The target is an SRPBCC domain-containing protein from Bacteroidota.

Target sequence: MTTNHFTISFLVPQTPQQVFDAINNVPAWWAEDFKGASHQQGDEFEVRFFTDVHYSRHRLEEVIPAKKIVWVVTDSCLNFLQNKNEWTGTKMVFDILDDGGQTRLVFTHLGLTHEIECFNDCSHGWTQFLLHSLKNYITTGKGNPNVLNKEITDKEELIHSCN

Starting nanobody, numbered sequentially along the chain: EVQLVESGGGLVQPGGSLRLSCAASGFDNFFNYFIGWVRRAPGKGEELVARILPVYGPTYYADSVKGRFTISADISKNTAYLQMNSLRVEDTAVYYCARGRSYRRRRSANTIWGQGTLVTVSS

All structures and binding changes here are computed predictions, and none has been checked by experiment.

## Alanine at 31

What does alanine in place of Phe31 do in the binder's CDR1 loop? Predicted affinity is lower. The mutation removes an aromatic ring, but neither the variant nor its parent, the starting design, can be placed reliably on the target, so contacts offer no explanation.

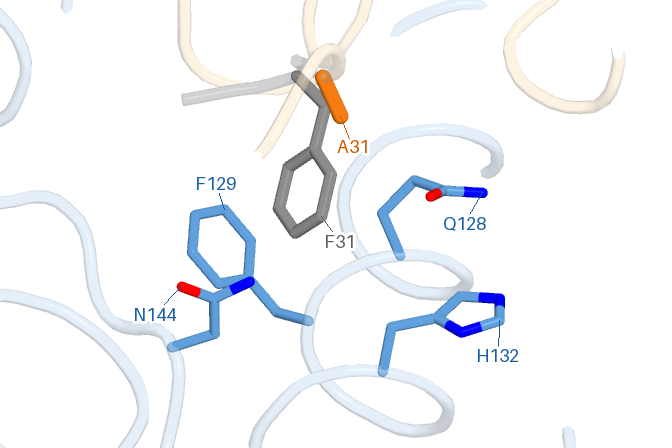
Alanine (orange) in place of binder Phe31 (gray), with target Gln128, Phe129 and His132 (blue). The close-ups each come from a single predicted structure, whose polar contacts are dashed; the description keeps to bonds found in a majority of the models.

## Tyrosine at 31

How about tyrosine in place of the binder's Phe31? This also lowers predicted affinity. Tyrosine keeps the ring and adds a hydroxyl, whose effect cannot be traced without a dependable model of the complex.

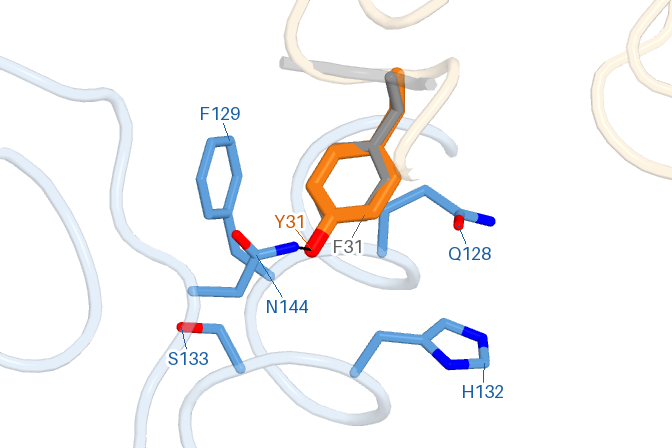
Tyrosine in place of binder Phe31, with target Gln128, Phe129 and His132.

## Asparagine at 56

In the binder's CDR2, what follows from asparagine in place of Tyr56? The variant has lower predicted affinity. A small amide offers less surface to bury than a ring, which may matter, though both binding modes are uncertain.

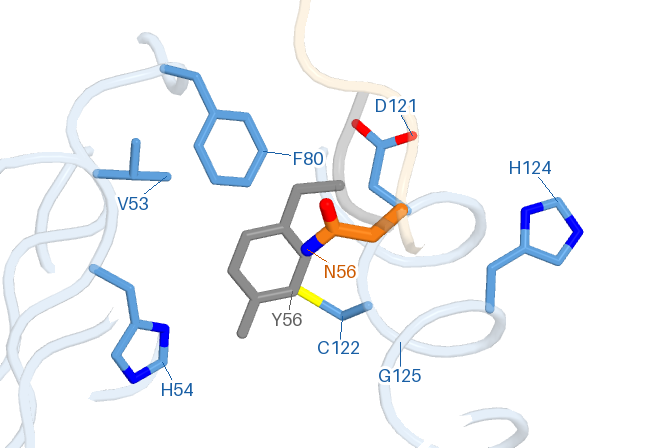
Asparagine in place of binder Tyr56, with target Val53, His54 and Phe80.

## Histidine at 56

How does the binder fare with histidine in place of Tyr56? Predicted affinity comes out lower. Like asparagine, histidine is smaller and more polar than tyrosine, suggesting a need for hydrophobic bulk, but there are no trustworthy contacts to confirm it.

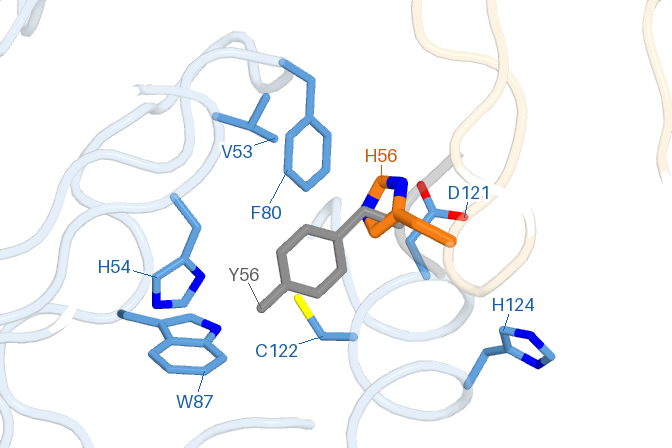
Histidine in place of binder Tyr56, with target Val53, His54 and Phe80.

## Tyrosine at 101

What happens with tyrosine in place of Arg101, in the binder's CDR3? Predicted affinity is lower, and the starting design remains the parent. A positive charge gives way to a neutral ring, but with neither design clearly docked, the cause is unknown.

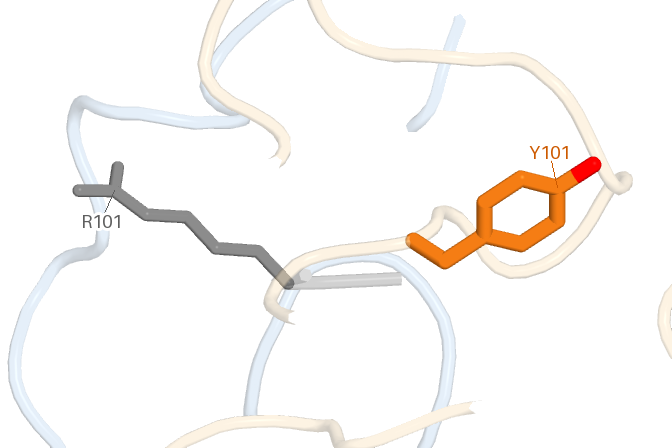
Tyrosine in place of binder Arg101, with the parent laid onto the variant's pose and no target residue near enough to draw.

## Tryptophan at 56, glutamate at 104

What if the binder takes tryptophan in place of Tyr56 and glutamate in place of Arg104? Predicted affinity is much higher, and this variant becomes the parent.

The binder now has a well-defined position. Its Trp56 lies against target Phe49, Phe50, Val53, His54 and Phe80, a largely aromatic, hydrophobic patch suited to a broad indole ring. Its Glu104, a charge reversal in CDR3, only grazes target Ile152. The contacts point toward tryptophan, but this variant cannot separate the two mutations.

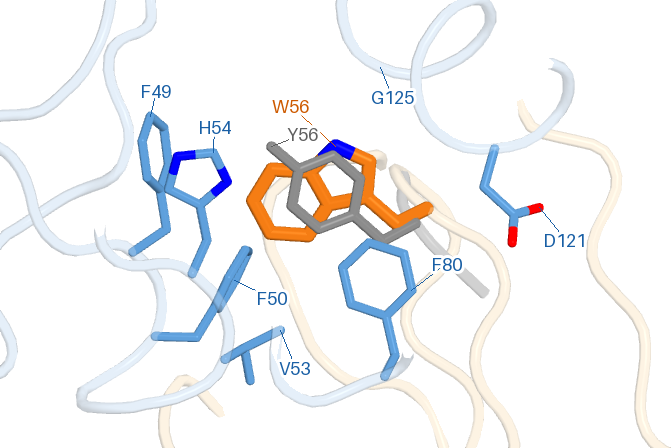
Tryptophan in place of binder Tyr56, with target Phe49, Phe50, Val53, His54 and Phe80.

## Methionine at 53

Does methionine in place of Leu53, in the binder's CDR2, make a difference? It makes predicted affinity much lower. Leucine rests on target Phe50 and Val53, whereas the variant has no clear placement. Both side chains are hydrophobic, so leucine's compact, branched shape probably matters.

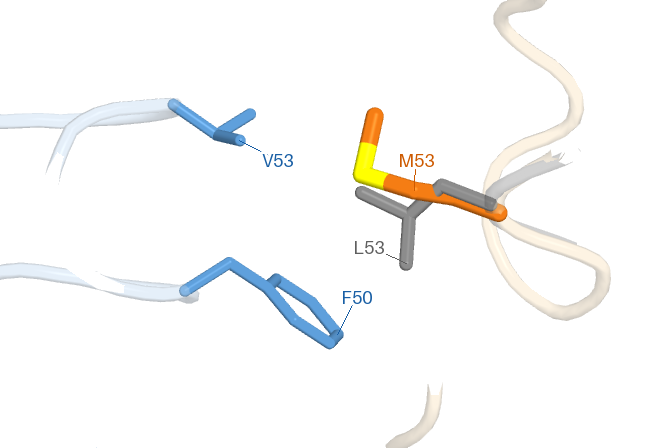
Methionine in place of binder Leu53, with target Phe50 and Val53.

## Leucine at 109

What comes of leucine in place of Ala109, in the binder's CDR3? Predicted affinity is far lower. Alanine only brushes target Glu151, yet with leucine the binding mode becomes uncertain. Extra bulk might disturb the loop, though that faint contact explains little.

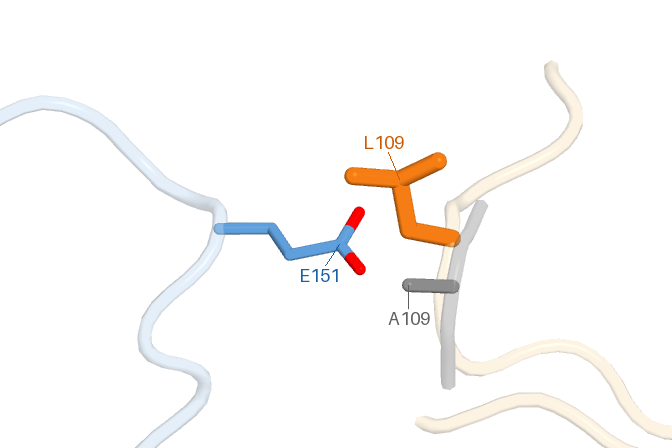
Leucine in place of binder Ala109, laid onto the parent's pose, with target Glu151.

## Glycine at 32

How does glycine in place of Asn32, in CDR1, affect the binder? The result is much lower predicted affinity. Asparagine sits against target Phe129 and Asn146, and hydrogen bonds to Asn146 and the backbone of target Asn144 and Pro145. The variant cannot be docked reliably, plausibly because glycine removes the bonding amide and loosens the loop.

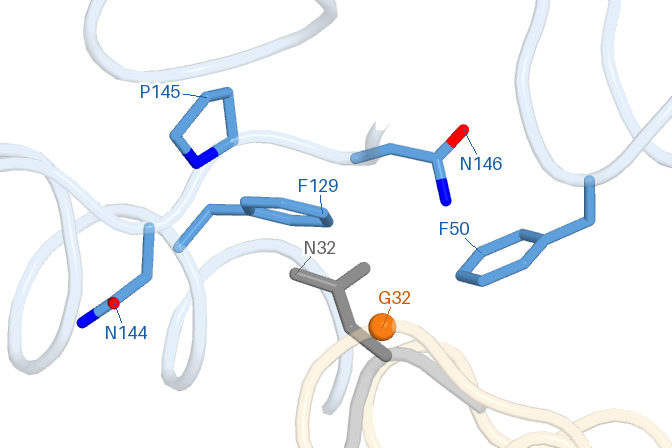
Glycine in place of binder Asn32, with target Phe129, Asn144, Pro145 and Asn146.

## Lysine at 31, aspartate at 110

What about lysine in place of the binder's Phe31, together with aspartate in place of its Asn110? Predicted affinity is far lower, and the complex is no longer well defined.

In the parent, Phe31 leans on target Gln128 and Phe129, while Asn110, in CDR3, hydrogen bonds to target Glu151. Lysine puts a charge where a ring was packed, and aspartate could repel the glutamate. Either or both may be responsible.

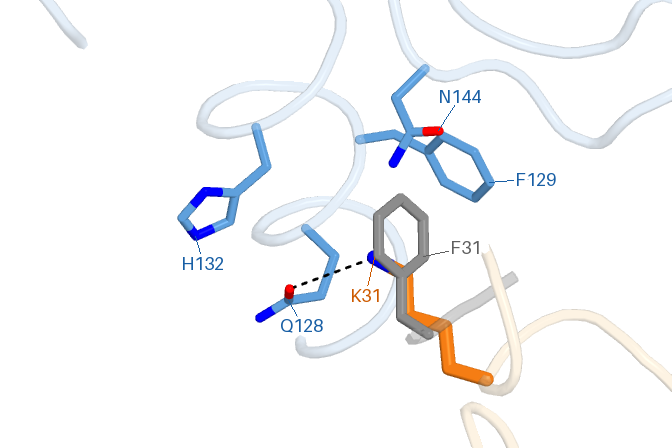
Lysine in place of binder Phe31, with target Gln128, Phe129 and His132.

## Leucine at 56

What does leucine in place of the binder's Trp56 bring? Much lower predicted affinity. Tryptophan spans target Phe49, Phe50, Val53, His54 and Phe80, while the variant finds no dependable position. Binder Glu104 is still present, so tryptophan matters in its own right. Taken with asparagine and histidine, leucine suggests that this patch needs a large aromatic surface.

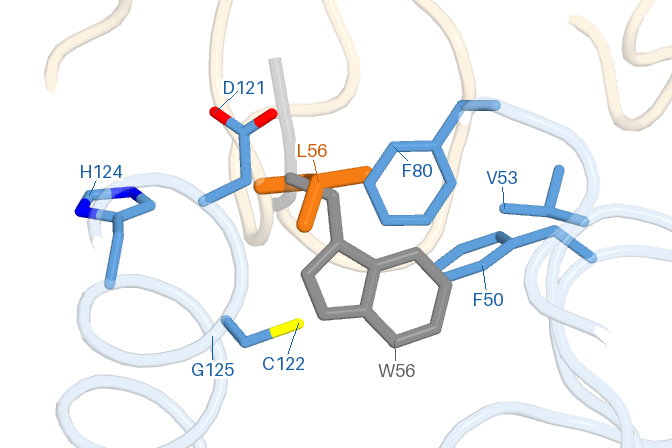
Leucine in place of binder Trp56, with target Phe50, Val53 and Phe80.

## Tryptophan at 31

Where does tryptophan in place of the binder's Phe31 lead? Predicted affinity is higher, and the mutation is carried forward. Tryptophan keeps phenylalanine's contacts with target Gln128 and Phe129 and also reaches His132 on the same helical surface. The wider packing probably accounts for the gain.

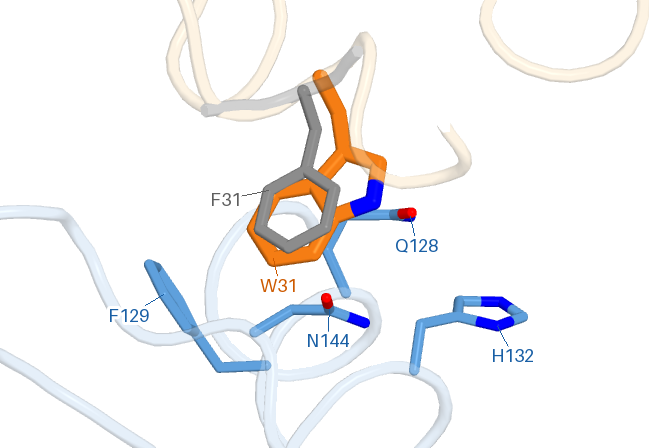
Tryptophan in place of binder Phe31, with target Gln128, Phe129 and His132.

## Threonine at 28, tyrosine at 53

How does the binder respond to threonine in place of Asp28 and tyrosine in place of Leu53? Its predicted affinity is much lower, and its placement becomes unclear.

The parent's Asp28, in CDR1, lightly touches target Lys142 and Asn144, and its Leu53 meets target Phe50 and Val53. Threonine removes a negative charge near the lysine, and tyrosine, like methionine, may fit leucine's space poorly. Neither mutation can be singled out.

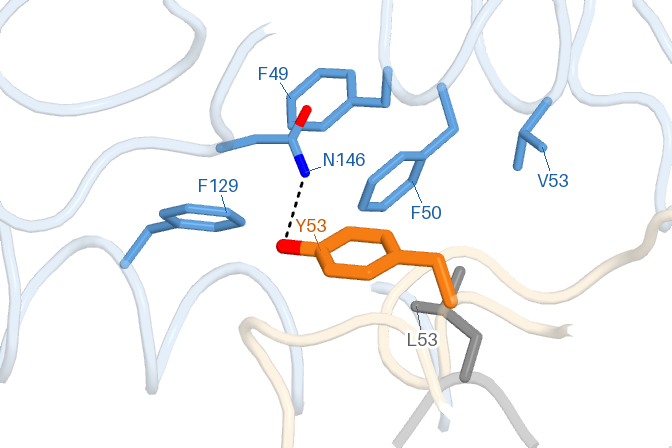
Tyrosine in place of binder Leu53, with target Phe49, Phe50 and Val53.

## Aspartate at 29

What is the effect of aspartate in place of Asn29, in the binder's CDR1? The variant has higher predicted affinity and becomes the parent. Both residues lie against target Asn144, so the local contact does not explain the gain. Elsewhere, binder Tyr103 picks up a contact with target Leu158, which may contribute.

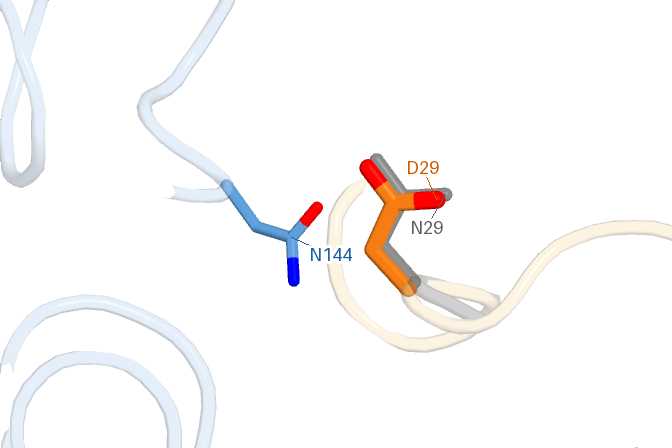
Aspartate in place of binder Asn29, with target Asn144.

## Histidine at 102

What happens with histidine in place of Ser102, in the binder's CDR3? Predicted affinity is about the same, so the parent stays. Serine hydrogen bonds to target Asn149, whereas histidine packs against it, and binder Tyr103 loses touch with target Leu158. The new packing may roughly offset these losses.

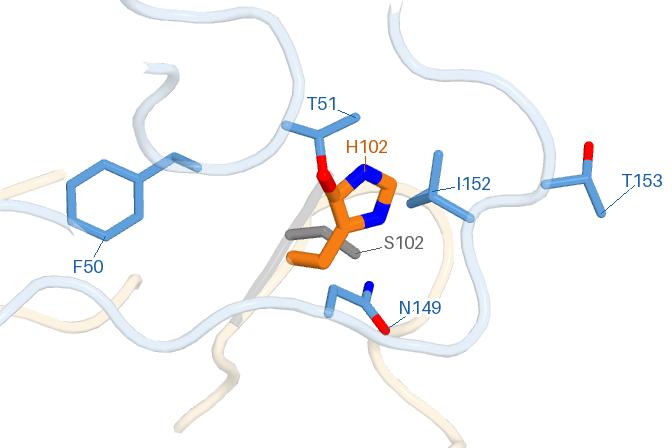
Histidine in place of binder Ser102, with target Phe50, Asn149 and Ile152.

## Isoleucine at 29

How does isoleucine in place of the binder's Asp29 compare? Predicted affinity is far lower. Aspartate rests on target Asn144, but isoleucine finds no lasting partner, and the binder shifts.

Binder Phe30 now meets target Gln128, and binder Asn32 touches target Val147 and hydrogen bonds to its backbone. However, Asn32 loses its packing with target Phe129 and its bond to the Asn144 backbone, and binder Asp28 loses a salt bridge to target Lys142. A branched, hydrophobic residue here seems to unseat its CDR1 neighbours.

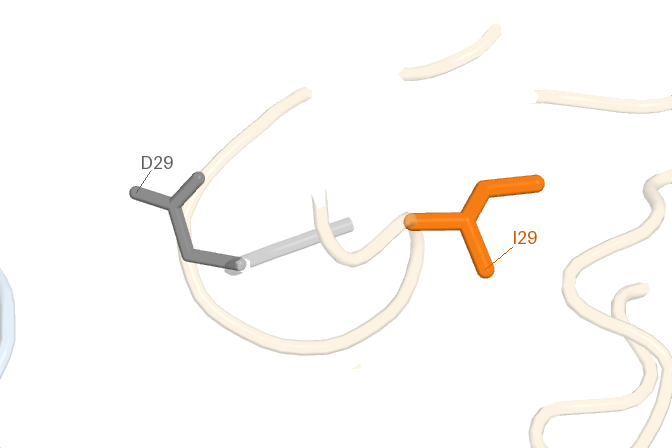
Isoleucine in place of binder Asp29, with the parent laid onto the variant's pose and no target residue near enough to draw.

## Isoleucine at 58

What does isoleucine in place of Pro58 do in the binder's CDR2? Predicted affinity is essentially unchanged, and proline is kept. Both residues contact target Phe80, suggesting that either nonpolar side chain serves. Meanwhile, binder Val55 gains a contact with target Gly125, and binder Tyr103 loses its contact with target Leu158.

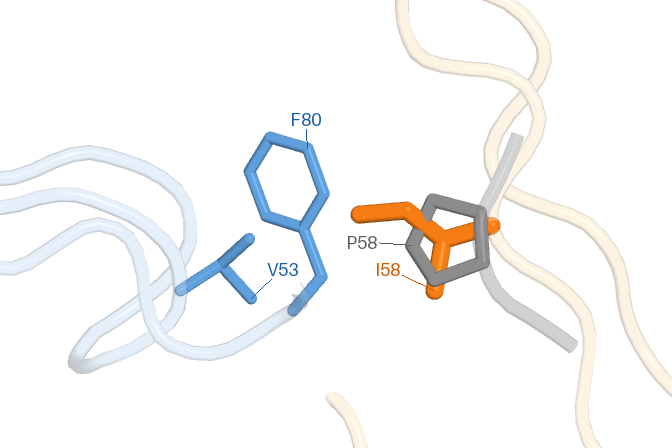
Isoleucine in place of binder Pro58, with target Val53 and Phe80.

## What the predictions favor

The best design has aspartate in place of Asn29, tryptophan in place of both Phe31 and Tyr56, and glutamate in place of Arg104. Its predicted affinity is much higher than the starting design's, and its interface is modelled with confidence.

Final sequence: EVQLVESGGGLVQPGGSLRLSCAASGFDDFWNYFIGWVRRAPGKGEELVARILPVWGPTYYADSVKGRFTISADISKNTAYLQMNSLRVEDTAVYYCARGRSYERRRSANTIWGQGTLVTVSS

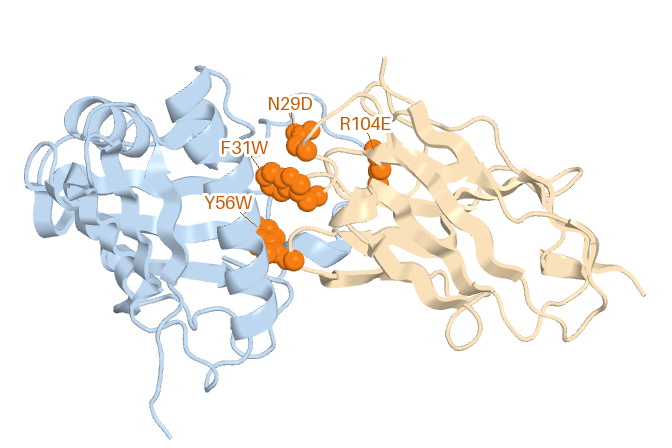
The final complex, with the target pale blue, the binder pale orange and the side chains that differ from the start as orange spheres.

The predictions favor large aromatic side chains at two sites. Binder Trp56 covers target Phe49, Phe50, Val53, His54 and Phe80, supported by the binder's nonpolar Phe34, Leu53, Val55 and Pro58. Binder Trp31 lies along target Gln128, Phe129 and His132.

Nearby in CDR1, they favor polar residues: Asn32 to hydrogen bond with the target loop from Asn144 to Asn146, Asp29 beside target Asn144, and probably Asp28 to pair with target Lys142. In CDR3, binder Arg101, Ser102 and Tyr103 meet target Val147, Asn149 and the Leu158–Ile159 pair, respectively. Binder position 102 tolerates histidine and position 58 isoleucine, while the value of Glu104 alone is untested.

In the binder, the predictions argue against smaller side chains at 56, alanine or tyrosine at 31, glycine at 32, isoleucine at 29, tyrosine at 101 and leucine at 109. They also favor keeping Leu53, where even methionine makes predicted affinity much lower.